# A minibinder against a Butyrivibrio RimJ/RimL-family N-acetyltransferase

The starting design was a largely helical minibinder of 66 residues, set against a RimJ/RimL-family protein N-acetyltransferase from Butyrivibrio.

Starting design: MSDEIQEILEELLKHFVERLEERPPRNSPFSEYSEPDRATMKDILLKMSAHFSAEEMREFLEALRR

Target: MKYDIVGKTIGLRKMKIDDCEKIVEWRNNERVRERYVYREKFSLEAQQKYYKEQVQTKNVFQYMICELNNNDRAIGSVVFKDYKLSDRQIEYGLFIGEDDTIGKGYGKETAQLSMELGFEKFEVDRIISSIFCDNIPSLVIHIKAGMLPCMILHDVECTDGERKDMIILEAKRKNT

This is the structural model for those sequences.
């Protein structure tokens, strides 16, 4: 298994077309789905089209989170997107897809590796993440990874009509 | 809520609010800090205390201080 970055318990590798089935399963899981503004259910065909049009074209940089000590099992995903040249900025997010891996510290380690990978790979001075204000575990994980609050977005409308507050966290390049 | 947890929450709120107050508002000077922003941050921290132990909350504060 070739990893783009390796930690103590997980590694991040580039998404492949065959990962689309797991991505669909995870994104349609309610625990995961409720964390996104885009609330529509995914079909495999739609995810494969997205992979071909966005991931293969390097408009989006998507990685699989894999357990190093469990046959490199993919358990979630990391996405970098929305590169803004004028701001030297990129957006990032993660989700843990496999329910049986919640609480193992994988989210914390993934956030740490993602900051390292993101600054190594992209010509950016900051990485941002938009997180629902009620997603406390994710806020804790990302603050511990070195991100800090920079903006609150009130009353963001999700595609199912729910309205929620979001907070934008930012990490800055240390050697800038 | 214990006095220890309340003290940790107040310190965390201070750090987070100071971070927001230092950002330029999109269409206004720094002196126009939004009260809804402070209220939202306080609500986040209160919800954190309901889900995590005092030791975990101290770890968060220590991470912010580094």
């Amino acid at each position: 298994m070739k990893y783009d970055i390796v930690g103590k318990t997980i590694g991040l590798r580039k998404m492949k077309i065959d990962d689309c089935e797991k991505i669909v399963e995870w994104r349609n899981n309610e625990r995961v789905r409720e964390r996104y503004v885009y609330r529509e259910k995914f079909s495999l065909e739609a995810q494969q089209k997205y992979y071909k049009e966005q991931v293969q074209t390097k408009n989006v940089f998507q990685y699989m989170i894999c357990e190093l000590n469990n046959n490199d099992r993919a358990i979630g995903s990391v996405v970098f997107k929305d590169y803004k040249l004028s701001d030297r900025q990129i957006e990032y997010g993660l989700f843990i897809g496999e329910d049986d891996t919640i609480g193992k510290g994988y989210g914390k380690e993934t956030a740490q590796l993602s900051m390292e990978l993101g600054f190594e790979k992209f010509e950016v001075d900051r990485i941002i993440s938009s997180i629902f204000c009620d997603n406390i575990p994710s806020l804790v994980i990302h603050i511990k990874a070195g991100m800090l609050p920079c903006m609150i977005l009130h009353d963001v409308e999700c595609t199912d009509g729910e309205r929620k507050d979001m907070i934008i966290l930012e990490a800055k390049r240390k050697n800038t | 809520m214990s006095d220890e947890i309340q003290e940790i929450l107040e310190e965390l709120l201070k750090h987070f609010v100071e971070r927001l107050e230092e950002r330029p508002p999109r269409n206004s000077p720094f002196s126009e800090y939004s009260e809804p922003d402070r209220a939202t941050m306080k609500d986040i921290l209160l919800k954190m205390s309901a889900h995590f132990s005092a030791e975990e909350m101290r770890e968060f504060l220590e991470a912010l201080r580094r």

The binder's Phe16, Arg19, Leu20 and Arg23 lay along a target strand spanning Leu148 to Ile152. Its second helix ran from the target's Ile152 and His154 to a target helix bearing Ile136, Leu139 and Val140, while its third helix met the target's Ile143 and Lys144.

All structures and binding outcomes described here were computed, and none was measured in an experiment.

## F16E

The verdict on F16E was that predicted binding deteriorated. In the binder's first helix, Phe16 had rested on the target's Ile143 and Pro149, whereas the variant could not be placed reliably. A carboxylate was probably a poor partner for that nonpolar patch. The starting design remained the incumbent, the best design so far.

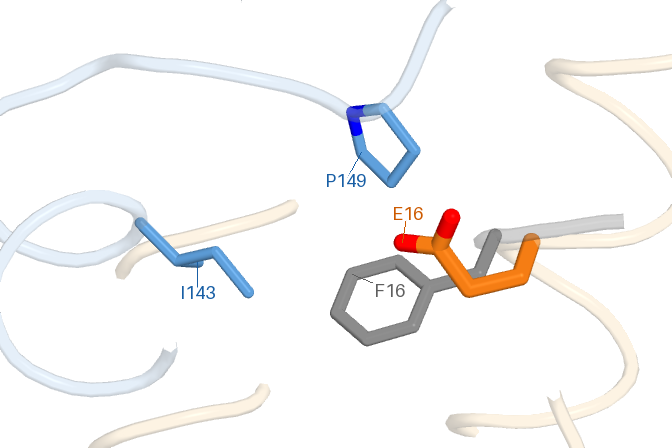
F16E is laid onto the earlier pose, with the old side chain gray, the new one orange and the target's Ile143 and Pro149 blue. Only one of the repeated predictions is pictured each time, with dashes for its possible hydrogen bonds; the text follows the consensus of the predictions, so the two can differ.

## F16Y+R23F

The F16Y+R23F variant was predicted to engage the target less strongly than the incumbent did. It added a hydroxyl to the ring facing the target's Ile143 and Pro149, and removed the binder arginine that hydrogen-bonded to the backbone of target Cys150. No dependable pose emerged, and either mutation could have been responsible.

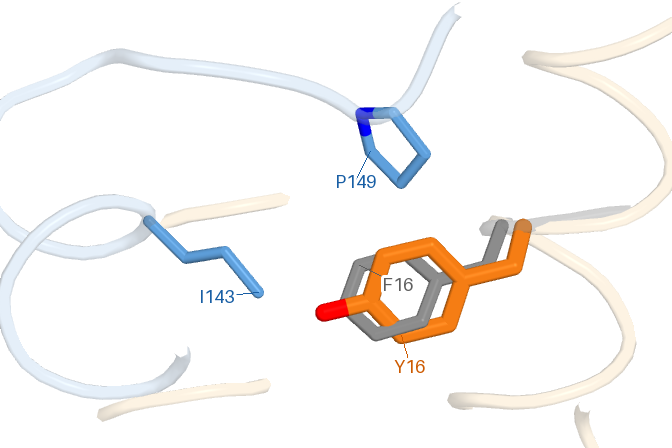
F16Y is overlaid on the earlier pose beside the target's Ile143 and Pro149.

## F60Y

F60Y yielded a binder expected to grip the target about as firmly as the incumbent. This ring in the binder's third helix moved from the target's Lys144 to Ile143, suggesting that the site could accommodate a hydroxyl without profiting from it. Phenylalanine was retained.

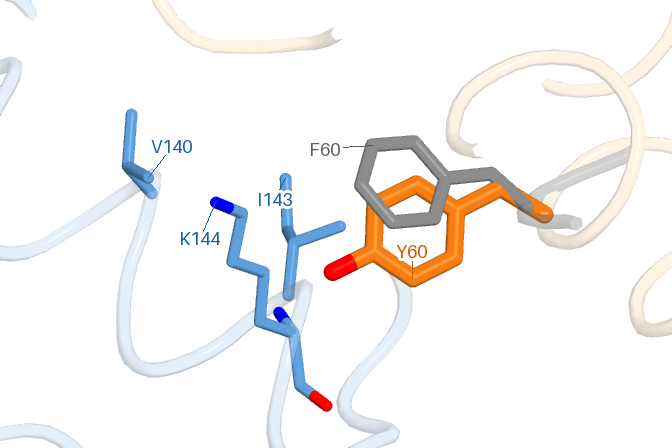
F60Y appears near the target's Val140, Ile143 and Lys144, with the old binder laid onto the new pose.

## L20W+F52S

Here L20W+F52S lowered predicted binding. Both were binder loop positions: Leu20 had lain along the target from Pro149 to Ile152, and Phe52 had covered target Val140. The variant's placement was uncertain. Tryptophan may have crowded the strand, or serine may have left the valine uncovered.

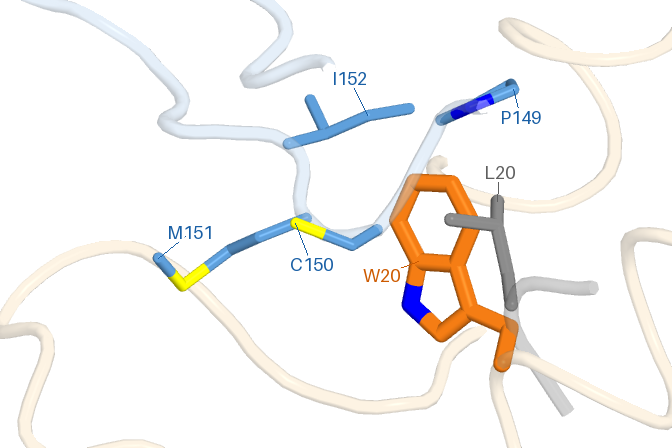
L20W is shown with the target's Pro149, Cys150, Met151 and Ile152.

## M41I+F60E

With M41I+F60E, computed binding deteriorated. The binder's Met41 had reached from the second helix to the target's Pro149 and Ile167, and its Phe60 had leaned on target Lys144. With no trustworthy pose, the shorter reach of isoleucine and the replacement of a ring by a charge both remained plausible causes.

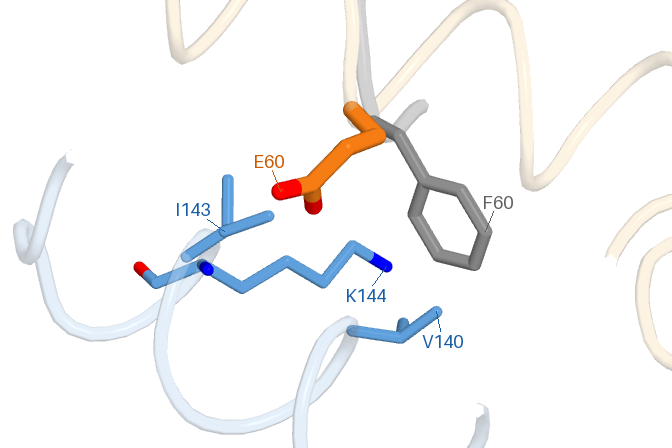
F60E is superimposed on the earlier pose near the target's Val140, Ile143 and Lys144.

## M48F

The M48F variant engaged the target less strongly in the model than the incumbent did. Met48, in the binder's second helix, had nestled against the target's Ile136 and Val140. The variant found no convincing fit, perhaps because a rigid ring could not settle where a flexible chain had.

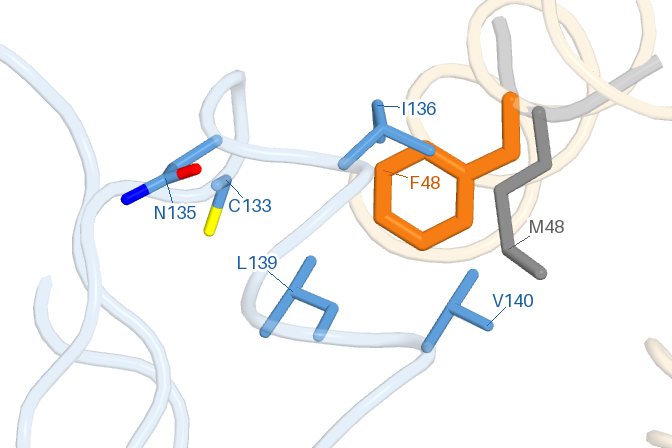
M48F is laid onto the earlier pose by the target's Ile136, Leu139 and Val140.

## D37N

D37N yielded a binder predicted to grip more firmly, and it became the incumbent. Like the aspartate before it, Asn37 in the binder's second helix touched target Ile152 and hydrogen-bonded to target His154. Elsewhere, binder Arg19 no longer sat near the like charge of target Lys172. That relief may have helped, but the local contacts did not explain the gain.

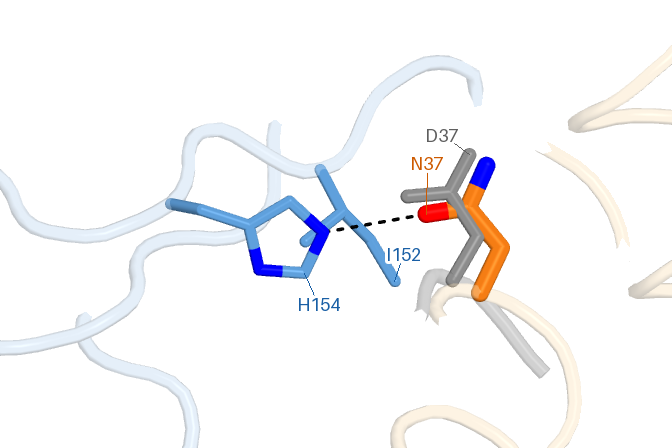
D37N is shown beside the target's Ile152 and His154.

## I44R+E56A

Here I44R+E56A sharply lowered predicted binding. The binder's Ile44 had pressed on target Cys133, while its Glu56 had only grazed target Lys144. No reliable arrangement was found. A long, charged arginine in a largely nonpolar site seemed the likelier cause, although the mutations were not separated.

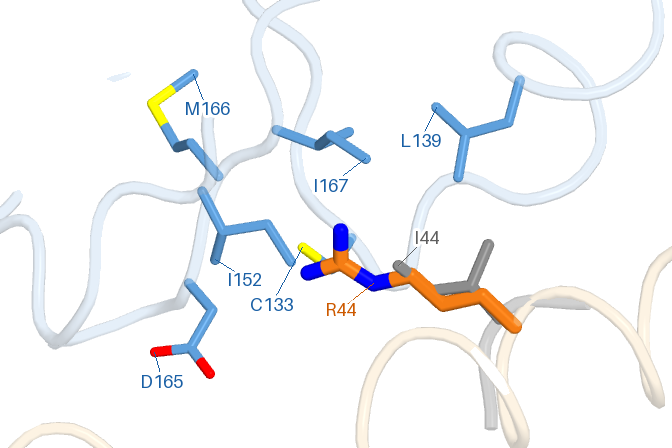
I44R is overlaid on the earlier pose among target residues including Cys133, Leu139 and Ile167.

## M48A

The result for M48A was that modelled binding held roughly steady. In the incumbent, Met48 contacted the target's Leu139, Val140 and Ile143, whereas alanine merely brushed target Ile136 and Val140. Taken with M48F, this suggested that the position tolerated lost bulk better than an added ring. Methionine stayed.

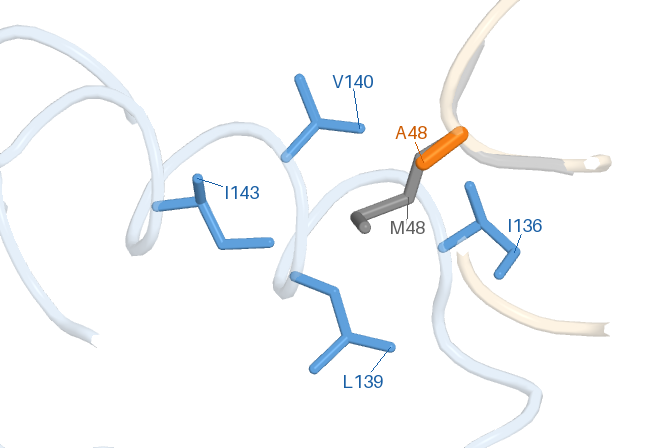
M48A is shown with the target's Ile136, Leu139, Val140 and Ile143.

## K47M

The K47M variant was predicted to engage the target far less strongly than the incumbent did. Lys47, in the binder's second helix, had lain against target Ile136, and the variant had no well-defined pose. Methionine would ordinarily suit an isoleucine neighbour, so that contact did not account for the loss.

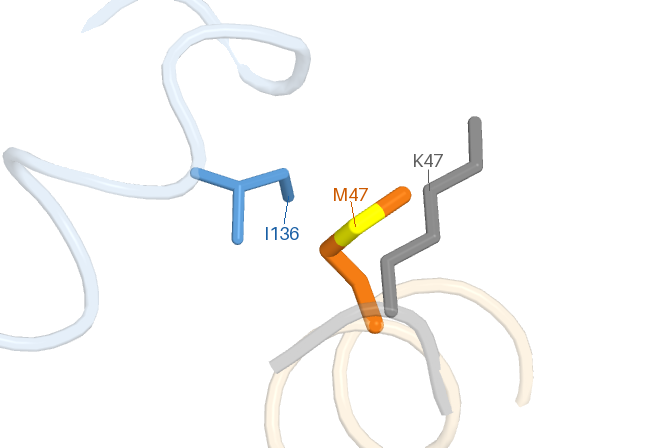
K47M is superimposed on the earlier pose next to the target's Ile136.

## Y33Q+T40S

Y33Q+T40S yielded a binder with a firmer computed grip, and both mutations were carried forward. In a binder loop, Gln33 reached target Met151, where tyrosine had lacked a lasting partner. In the second helix, Ser40 gave up threonine's contact with target Ile152.

The binder's Met41 gained contact with that isoleucine as its Leu20 lost it, and its Arg19 and Phe52 picked up target Pro149 and Ile143, respectively. This repacking may have supplied the benefit, but neither mutation could be credited alone.

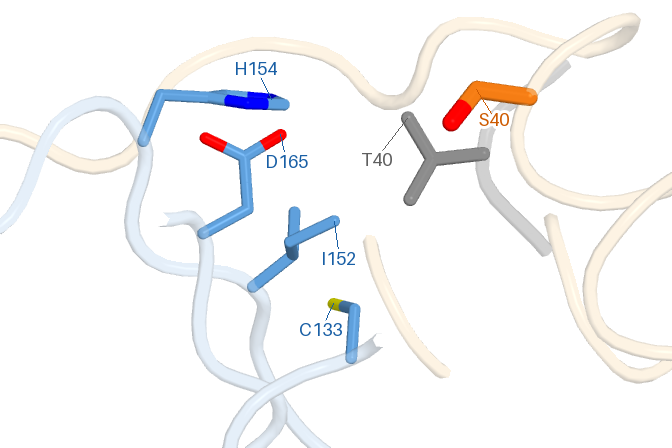
T40S is shown near the target's Cys133, Ile152, His154 and Asp165.

## R23H+I44M

Here R23H+I44M raised predicted binding, giving a new incumbent. The binder's Arg23 had by now only skimmed target Met151, and His23 made no persistent contact. Binder Met44 kept target Cys133 and added Leu139. A longer, flexible, uncharged chain plausibly suited this site, though its effect was not isolated.

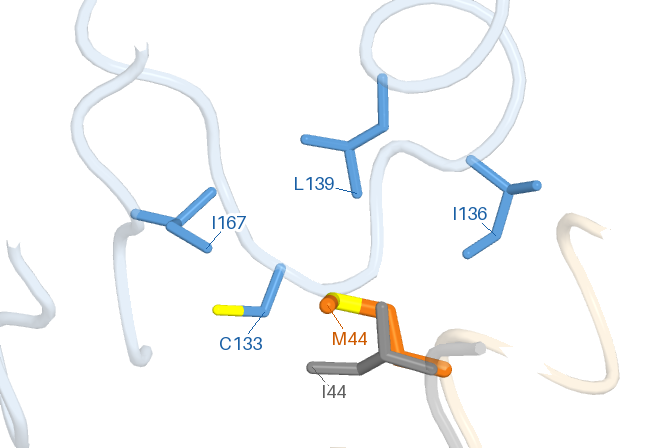
I44M is shown among the target's Cys133, Ile136, Leu139 and Ile167.

## F30Y+L64I

The conclusion for F30Y+L64I was that expected binding deteriorated greatly. In a binder loop, Tyr30 met the target's Leu153 and Val156, where phenylalanine had held no regular contact. In the third helix, Ile64 kept target Leu148 but lost Pro149. That loss may have outweighed the new packing, or the loop may have been strained in reaching the target.

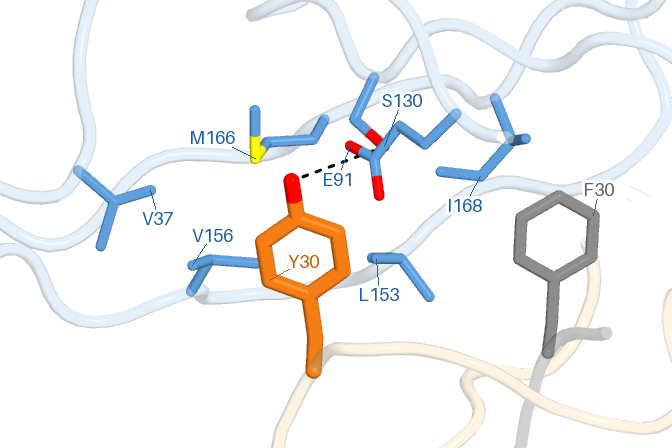
F30Y appears with target residues including Leu153 and Val156, with the old binder laid onto the new pose.

## P36N

The P36N variant was modelled as engaging the target more strongly than the incumbent did, and replaced it. Pro36, in the binder's second helix, had touched target Ile152, while Asn36 had no consistent partner. The pose shifted: binder Leu20 regained Ile152, and binder Glu21 formed backbone-to-backbone hydrogen bonds with the target's Cys150 and Ile152.

In exchange, binder Phe16 lost target Ile167, and binder Arg19 lost its hydrogen bond to the target's Pro149 backbone and its salt bridge with target Glu170. Removing the proline may have freed the binder to pair strand against strand.

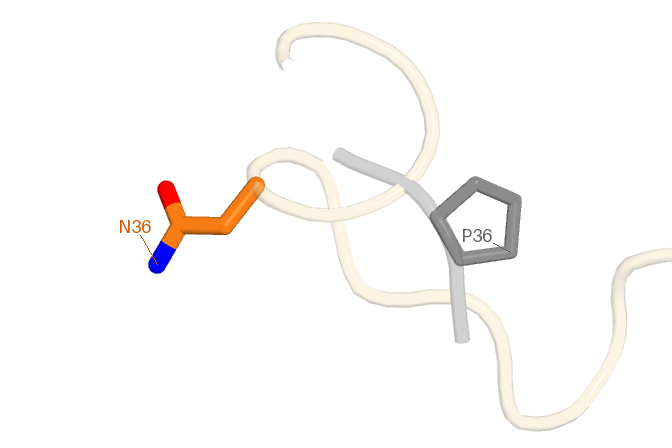
P36N is shown with the old binder laid onto the new pose and no target residue near enough to draw.

## R19Y+H51Y

R19Y+H51Y yielded a binder expected to grip far less firmly than the incumbent. The binder's Arg19 had stretched over target Leu148 and Pro149, while its His51 had touched target Val140 and made a backbone hydrogen bond to target Lys144. The variant could not be positioned with confidence. Either tyrosine might have fitted poorly.

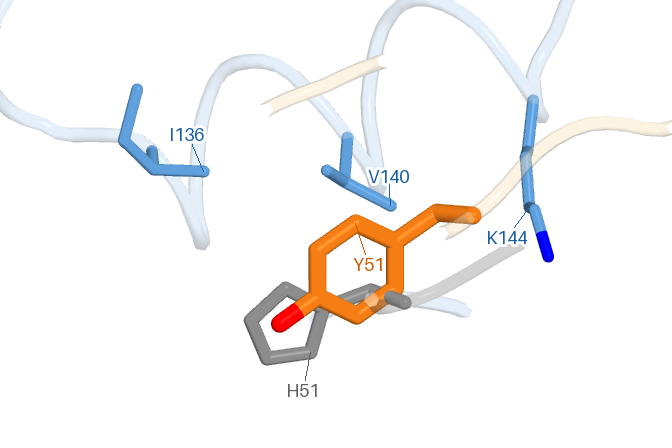
H51Y is shown beside the target's Ile136, Val140 and Lys144.

## N36R

Here N36R lowered computed binding by a wide margin. Unlike asparagine, binder Arg36 reached target His154 and formed a salt bridge with target Asp155. Binder Gln33 also hydrogen-bonded to that histidine, and binder Arg19 recovered its polar links to target Pro149 and Glu170.

However, Arg19 stopped packing against Pro149, binder Leu20 left target Ile167, and binder Glu21 lost its backbone bond to target Cys150. The added polar contacts apparently could not repay the lost packing and strand pairing, and asparagine was kept.

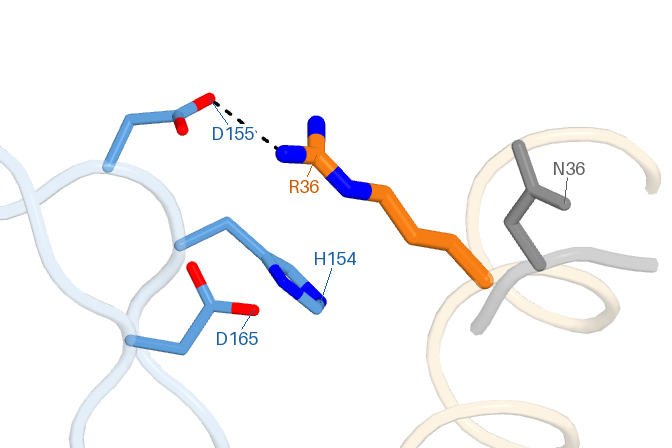
N36R appears near the target's His154, Asp155 and Asp165, with the old binder laid onto the new pose.

## The resulting design

The best design overall carried R23H+Y33Q+P36N+D37N+T40S+I44M. It was predicted to bind far better than the starting design, through a confidently modelled interface.

Final design: MSDEIQEILEELLKHFVERLEEHPPRNSPFSEQSENNRASMKDMLLKMSAHFSAEEMREFLEALRR

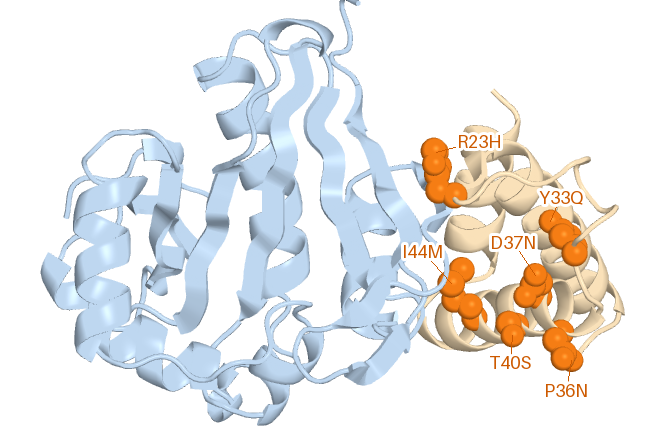
The whole final complex is shown with the target pale blue, the binder pale orange and the side chains that differ from the start as orange spheres.

## What the target asked of a binder

The predictions favored backbone pairing flanked by nonpolar packing. In the final design, the binder's Glu21 and His23 paired with the backbone of the target's Cys150, Ile152 and His154. The binder's aromatic Phe16, its aliphatic Leu20 and Leu64, and its long Arg19 and Met41 side chains gathered around target Pro149. The target helix from Ile136 to Lys144 was covered by the binder's flexible Met44, Lys47 and Met48 and the rings of His51, Phe52 and Phe60, with binder Glu56 adding a salt bridge to Lys144.

Among binder positions, the predictions preferred neutral asparagine at 36 and 37, and tolerated alanine at 48 and tyrosine at 60. They disfavored glutamate at 16, arginine at 36, methionine at 47 and phenylalanine at 48. Paired mutations cautioned, less conclusively, against charge at 44 or 60, larger rings at 19, 20 or 51, and isoleucine at 41 or 64. Extra salt bridges were not favored where they came at the expense of strand pairing and close packing.